# Reading a nanobody interface, swap by swap

How can one binder suit a surface where oily side chains, acidic groups and exposed backbone lie side by side? Nonpolar groups favor burial, while polar groups need new partners for the water they lose. Here a 121-residue nanobody meets that problem on a nucleotidyltransferase domain protein from Actinomycetes.

Target sequence: MSGVAGIQRMYALPHEERVLNILRAYGATRARLFGSAARNELTPTSDIDILVEFGKDSGYQAFCKSVDAAVELEQALHRPVDLALSIDPRMWQYIEPDLIELPL

Starting nanobody: DVQLVESGGGLVQAGGSLRLSCAASGFTFSYDFMYWGRQAPGKGREWVSDINWDTGKTYYASSVKGRFTISRDNAKNTLYLQMNNLKPEDTALYYCVKAVYGPKFRQEPVWGQGTQVTVSS

A model of the two together, with the target as the first chain:
Amino acid sequence: MSGVAGIQRMYALPHEERVLNILRAYGATRARLFGSAARNELTPTSDIDILVEFGKDSGYQAFCKSVDAAVELEQALHRPVDLALSIDPRMWQYIEPDLIELPL
Amino acid sequence: DVQLVESGGGLVQAGGSLRLSCAASGFTFSYDFMYWGRQAPGKGREWVSDINWDTGKTYYASSVKGRFTISRDNAKNTLYLQMNNLKPEDTALYYCVKAVYGPKFRQEPVWGQGTQVTVSS
């Protein structure tokens, strides 16, 4: 069951299907929303924060894909999009409770 | 903060070998993505090799596969590139790169100064 209001924790991801299609086109194998969008606290100027994986790729290939995908997502959403490949271990305890799996 | 210092470059005859080192500081080496790149005169930057910090899996550009070997020593915070059977086309400034967290959770590259490798024919 996808994240619908009143059943599961709500989240705010504008243009979700377009976001997912762009991530799929770049070969993302996993995407998890965090930050204000995951907390349903998005404002018109808030960044979109996504923890993304490109499973089979080298670190360099994943980095290049994340940069290019973020640019395309920012153009599509008209707001900043932060695609993280990893989370600093010192920040993990603050991020982990917010993580919401997106249906790739 | 993050500092990357490459060493081990020099002049070598074709067919020779060199071992490059990248000494890293200002971060916990075992958590982050790092890679070797190079830039030949008048050309753009080229990715050479990286190693997955979590799994240890190694990756190579096709032009160097079978000749170069990447490795790391977490105790010394050092990344290595063993270069064997060097060719004139390997002549370049070699540098290591580390992705660090930018203003948010975005990975931003930090570049070393580089070490020159010159392969004479």

All structures and outcomes here come from computation, not experiment. Residues are numbered sequentially along each chain, not by an antibody scheme. Each step swaps nanobody residues in the working design, the best so far, and is compared with it.

## D50->W

Would the D50->W variant be a stronger or a weaker candidate for binding the target? Far weaker, the prediction suggests.

In CDR2, D50 hydrogen-bonds to target S58 and the backbone of G59 and Y60. With tryptophan, the nanobody cannot be placed reliably. A bulky indole probably cannot replace a small carboxylate that accepts backbone hydrogen bonds.

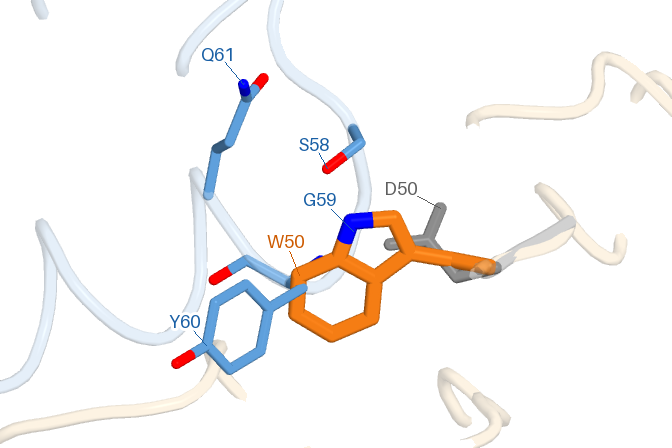
D50->W overlaid on the earlier pose, with the old side chain gray, the new one orange and target S58, G59, Y60 and Q61 blue. Here and below, any dashes link polar atoms that lie close in one sampled model; the text counts only contacts that most of the models share.

## Y35->L

Is the Y35->L variant a stronger binder? No, it is predicted to be much weaker.

Y35 in CDR1 rests against target Y60, and the variant yields no dependable pose. Leucine is hydrophobic too, but may lack the reach and flat face needed to meet that ring.

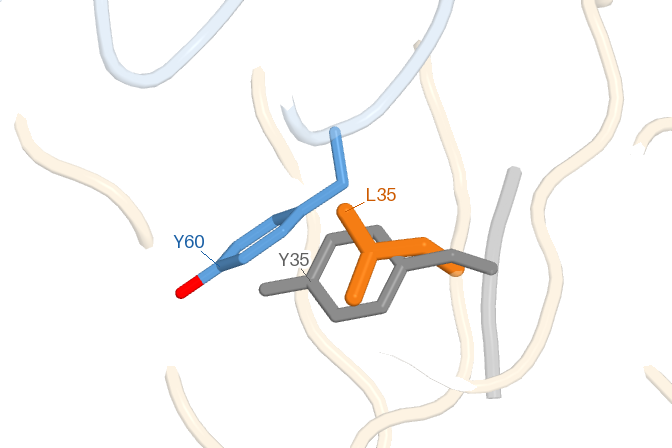
Y35->L beside target Y60.

## F33->S

Which way, if any, does F33->S move binding? Sharply downward, by prediction.

F33 in CDR1 covers target G59, Y60 and F63. The serine variant's placement is uncertain, but so small and polar a side chain would likely leave this aromatic patch uncovered.

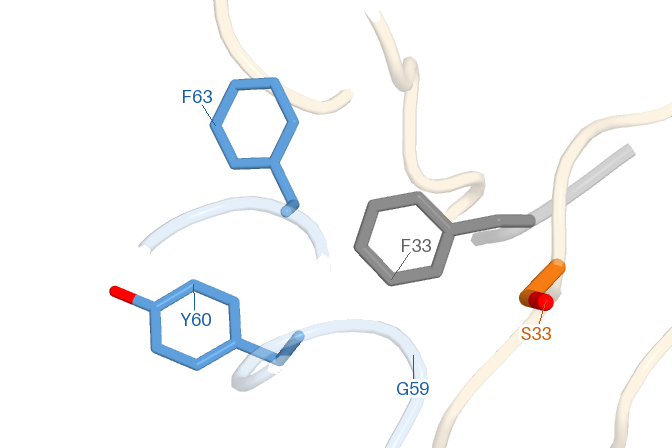
F33->S with target G59, Y60 and F63.

## K104->Y and R106->F

Would K104->Y with R106->F make a stronger or a weaker candidate? Weaker, as modelled.

In CDR3, K104 forms salt bridges with target D47 and D49, and R106 forms one with target D82. The variant has no trustworthy pose. Losing both positive charges beside these acids is a plausible cause, though neither swap is isolated.

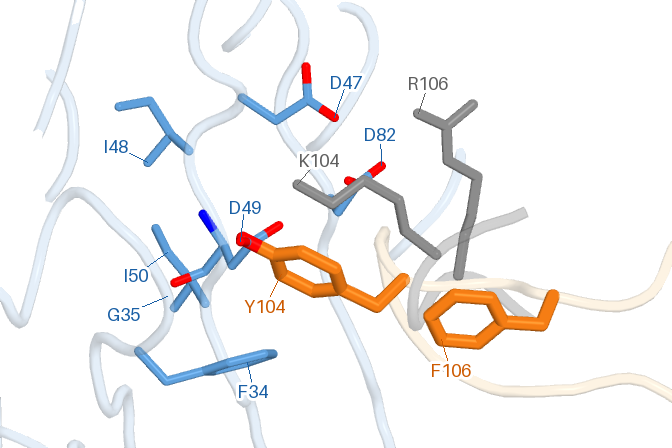
K104->Y and R106->F overlaid on the earlier pose, near target D47, D49 and D82.

## A99->I

Is the A99->I variant a stronger binder? Yes, it is predicted to be stronger.

A99 in CDR3 makes no lasting target contact, whereas isoleucine reaches target F63. The added nonpolar contact apparently outweighs a lost hydrogen bond between binder Q107 and target S86. I99 joins the working design.

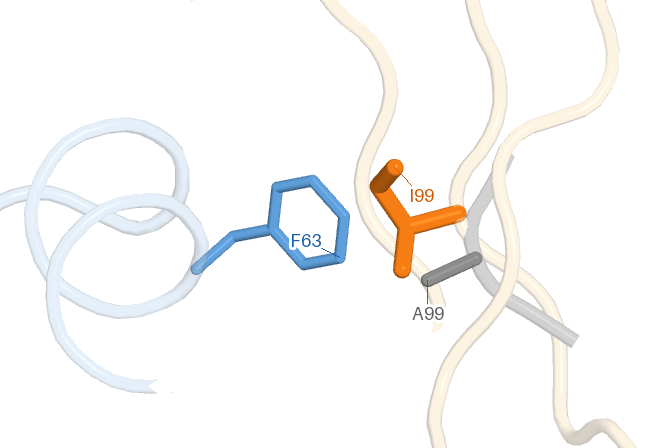
A99->I beside target F63.

## K104->L

In which direction, if any, does K104->L shift binding? Downward: predicted binding deteriorates.

In the current working design, K104 only grazes target D47 and D82; leucine grazes D82 alone. Binder Y101 also loses its hydrogen bond to target S86. Lysine's charge may help near these acids even without a steady salt bridge.

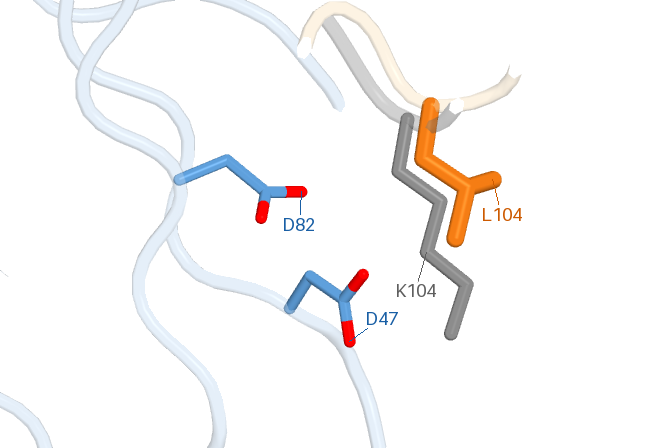
K104->L near target D47 and D82.

## F29->W and Y31->L

Would F29->W with Y31->L give a stronger or a weaker candidate? Stronger, the prediction indicates.

In CDR1, F29 touches target R90, while the larger tryptophan spans P89 as well. Binder Y31, now against target L85 and S86, becomes a leucine that keeps only L85. Binder Q107 gains a hydrogen bond to the backbone of target L83. A broad ring suits proline's nonpolar surface, but the credit cannot be divided. Both swaps enter the working design.

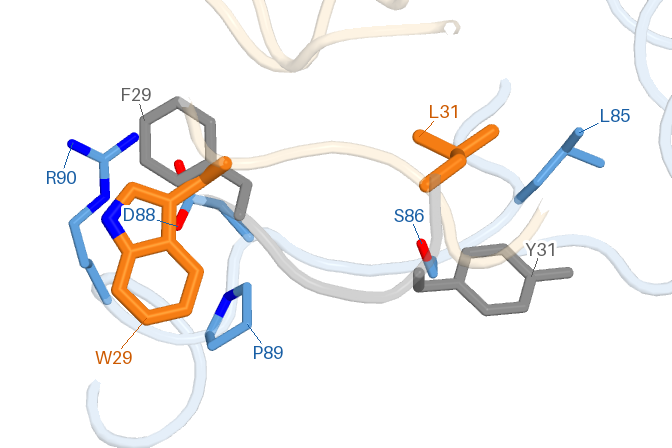
F29->W and Y31->L with target L85, S86, P89 and R90.

## W29->Y and I99->Y

Is the variant with W29->Y and I99->Y a stronger binder? No, it is computed to be weaker.

Binder position 29 still meets target P89 and R90, and position 99 still meets target F63, so these contacts do not explain the decline. Binder Q107, however, loses its hydrogen bonds to the target backbone at L83 and L85, perhaps because CDR3 shifts.

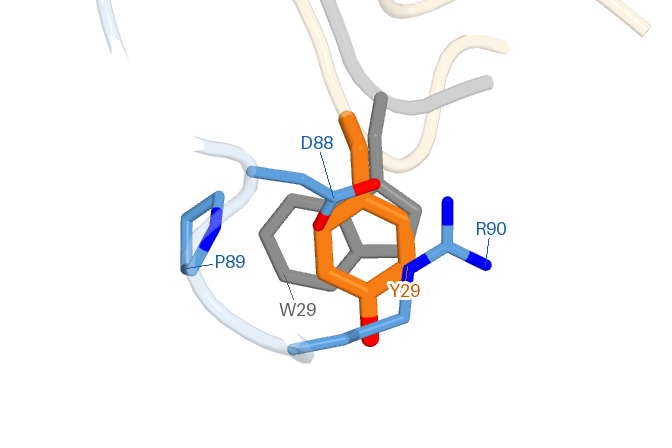
W29->Y near target D88, P89 and R90.

## F33->Y and Q107->P

Which way, if any, do F33->Y and Q107->P move binding? Steeply downward, as modelled.

Q107 in CDR3 hydrogen-bonds to the backbone of target L83 and L85. Proline, which cannot donate such bonds, touches target F63 instead. Binder position 33 leaves target Y60 for L85 and S86, bonding to the L85 backbone. That new bond apparently cannot make up for the losses.

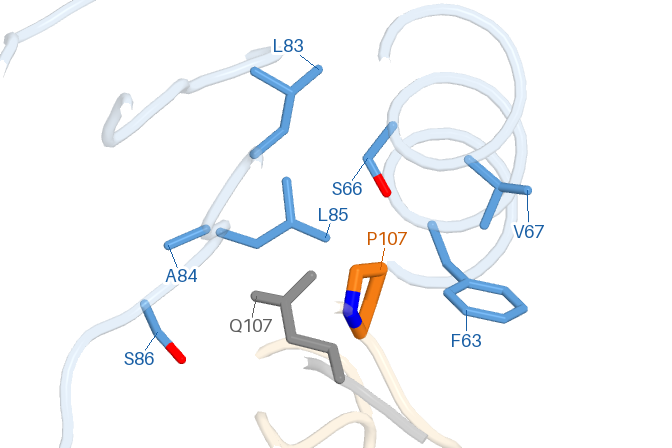
Q107->P among target F63, L83, A84 and L85.

## K104->H

Would K104->H make a stronger or a weaker candidate? Much weaker, by prediction.

Histidine, like lysine, only brushes target D47 and D82, while binder W29 trades target R90 for I87 and D88. A mostly neutral histidine may suit the acids less well, but the contacts do not explain why it fares worse than leucine.

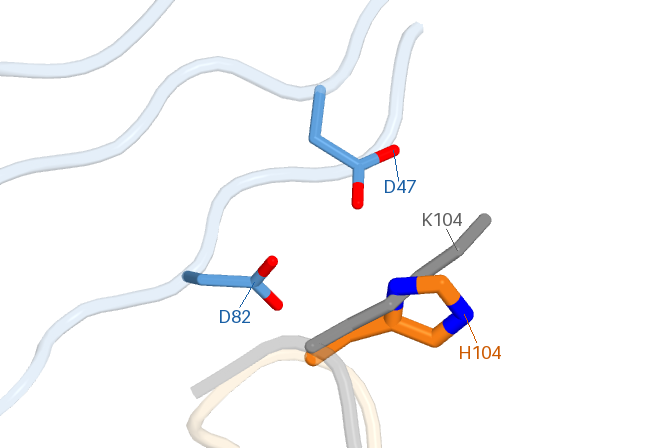
K104->H near target D47 and D82.

## Y59->W and I99->R

Is the variant with Y59->W and I99->R a stronger binder? No, it is expected to be far weaker.

Position 59 in CDR2 stays against target D57 and S58, and binder position 99 stays against target F63. Elsewhere, binder F33 loses target Y60 and binder L31 loses target L85. Arginine's length and charge may disturb this nonpolar region, although the tryptophan could also contribute.

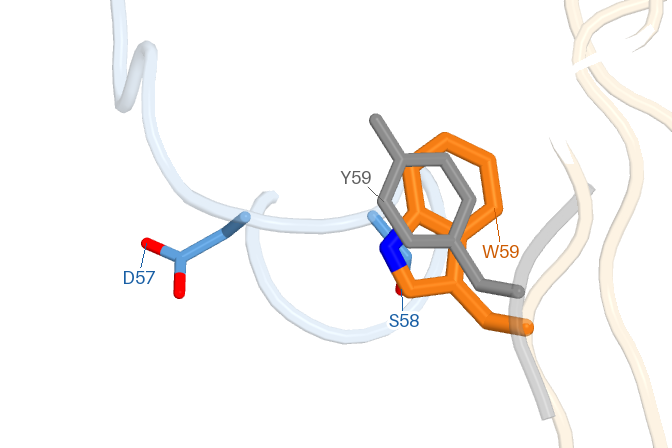
Y59->W beside target D57 and S58.

## Y101->E

In which direction, if any, does Y101->E shift binding? Downward: predicted binding deteriorates greatly.

Y101 in CDR3 hydrogen-bonds to target S86 and lies along I87, D88 and P89. Glutamate gives up these contacts and puts a negative charge near target D88, probably adding repulsion to the lost packing.

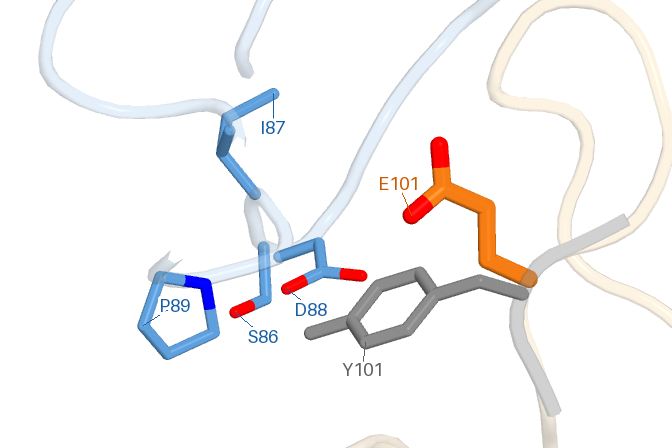
Y101->E with target S86, I87, D88 and P89.

## Y101->P and K104->R

Would Y101->P with K104->R give a stronger or a weaker candidate? Weaker, the computation suggests.

Arginine turns lysine's glancing contacts with target D47 and D82 into salt bridges. Of the tyrosine's target partners, proline keeps only D88. The lost ring contacts seem to outweigh the new charge pairs, leaving arginine's own value unknown.

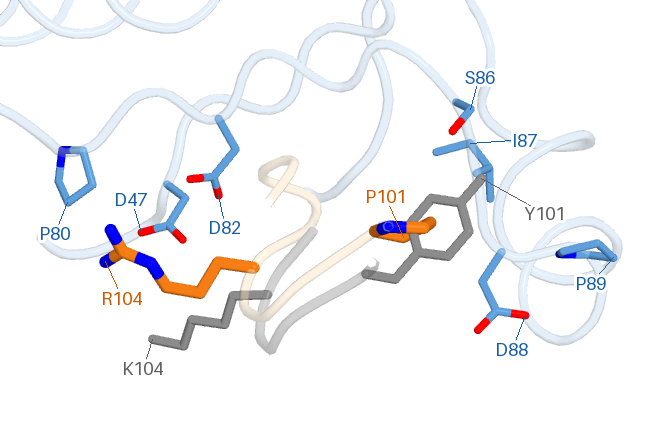
Y101->P and K104->R near target D47, D82, S86 and D88.

## F33->Y

Is the variant with F33->Y alone a stronger binder? No, it is predicted to be weaker.

Phenylalanine touches target G59 and Y60, while tyrosine keeps only G59. Binder Q107 also loses its bond to the target L83 backbone. The added hydroxyl may fit poorly here. The drop is smaller than when Q107->P accompanies this swap, suggesting that the proline carries its own cost.

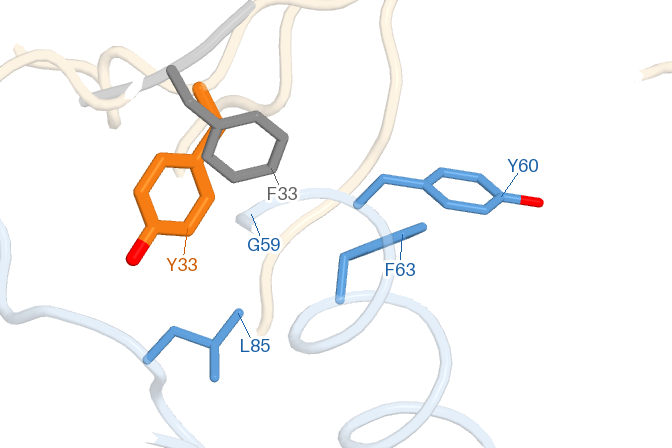
F33->Y with target G59, Y60, F63 and L85.

## Y101->P and K104->G

Which way, if any, do Y101->P and K104->G move binding? Downward, according to the prediction.

This time proline holds none of the tyrosine's contacts with the target loop from S86 to P89. Glycine skims target D82, losing lysine's faint contact with D47. Binder W29 spreads onto that loop and leaves target R90, apparently without making up for the missing tyrosine.

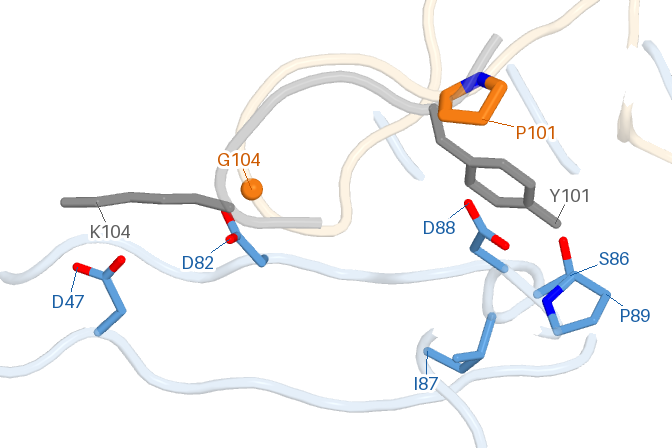
Y101->P and K104->G near target D47, D82 and S86 to P89.

## W29->R and Y101->N

Would W29->R with Y101->N make a stronger or a weaker candidate? Far weaker, as computed.

Arginine keeps target P89 but loses R90, which shares its charge. Asparagine preserves the hydrogen bond to target S86 and contact with D88, but loses I87 and P89. This loop seems to need aromatic coverage, though the two swaps cannot be judged separately.

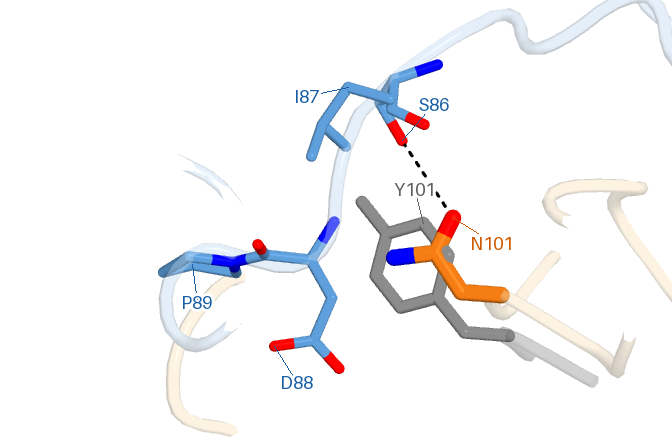
Y101->N with target S86, I87, D88 and P89.

## W29->E and Q107->L

Is the variant with W29->E and Q107->L a stronger binder? No, its predicted binding is much weaker.

No reliable pose emerges, so the new contacts are unknown. Glutamate removes the ring lying against target P89 and R90, and leucine's side chain cannot hydrogen-bond to the backbone of target L83 or L85. Either loss could matter.

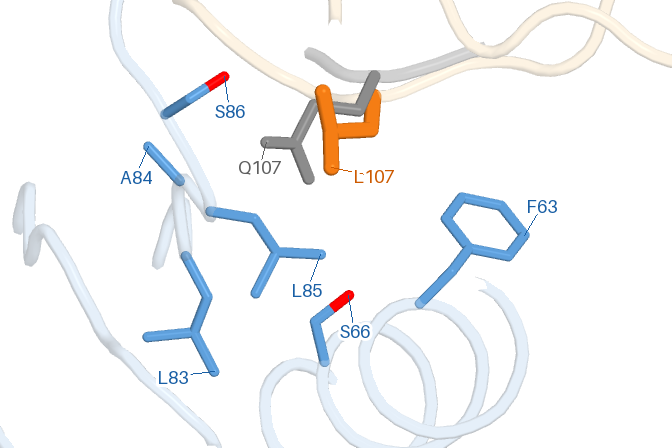
Q107->L among target F63, L83, A84 and L85.

## The resulting design

The best of the series carries F29->W, Y31->L and A99->I. Its predicted binding ranks far above the start's, and its interface is modelled with confidence.

Final nanobody: DVQLVESGGGLVQAGGSLRLSCAASGFTWSLDFMYWGRQAPGKGREWVSDINWDTGKTYYASSVKGRFTISRDNAKNTLYLQMNNLKPEDTALYYCVKIVYGPKFRQEPVWGQGTQVTVSS

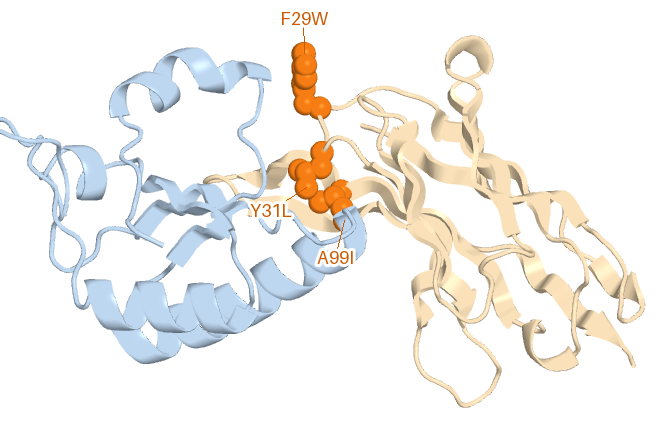
The whole complex, with the target pale blue, the nanobody pale orange and the side chains from F29->W, Y31->L and A99->I as orange spheres.

## What this target wants from a binder

On the target helix bearing G59, Y60 and F63, the predictions favor nonpolar cover from binder F33, Y35, framework W47 and I99. Beside these, the binder's small, acidic D50 supplies hydrogen bonds. Along the target loop from S86 to R90, they favor broad rings at binder positions 29 and 101. The target backbone at L83 and L85 suits a polar partner, binder Q107, and the nearby target acids favor lysine over leucine or histidine at binder position 104.

The predictions argue against bulk at binder position 50, serine or tyrosine at 33, leucine at 35 and negative charge at 101. Less firmly, because the evidence comes from paired swaps, they discourage charge at 29, tyrosine or arginine at 99, and side chains at 107 that cannot hydrogen-bond.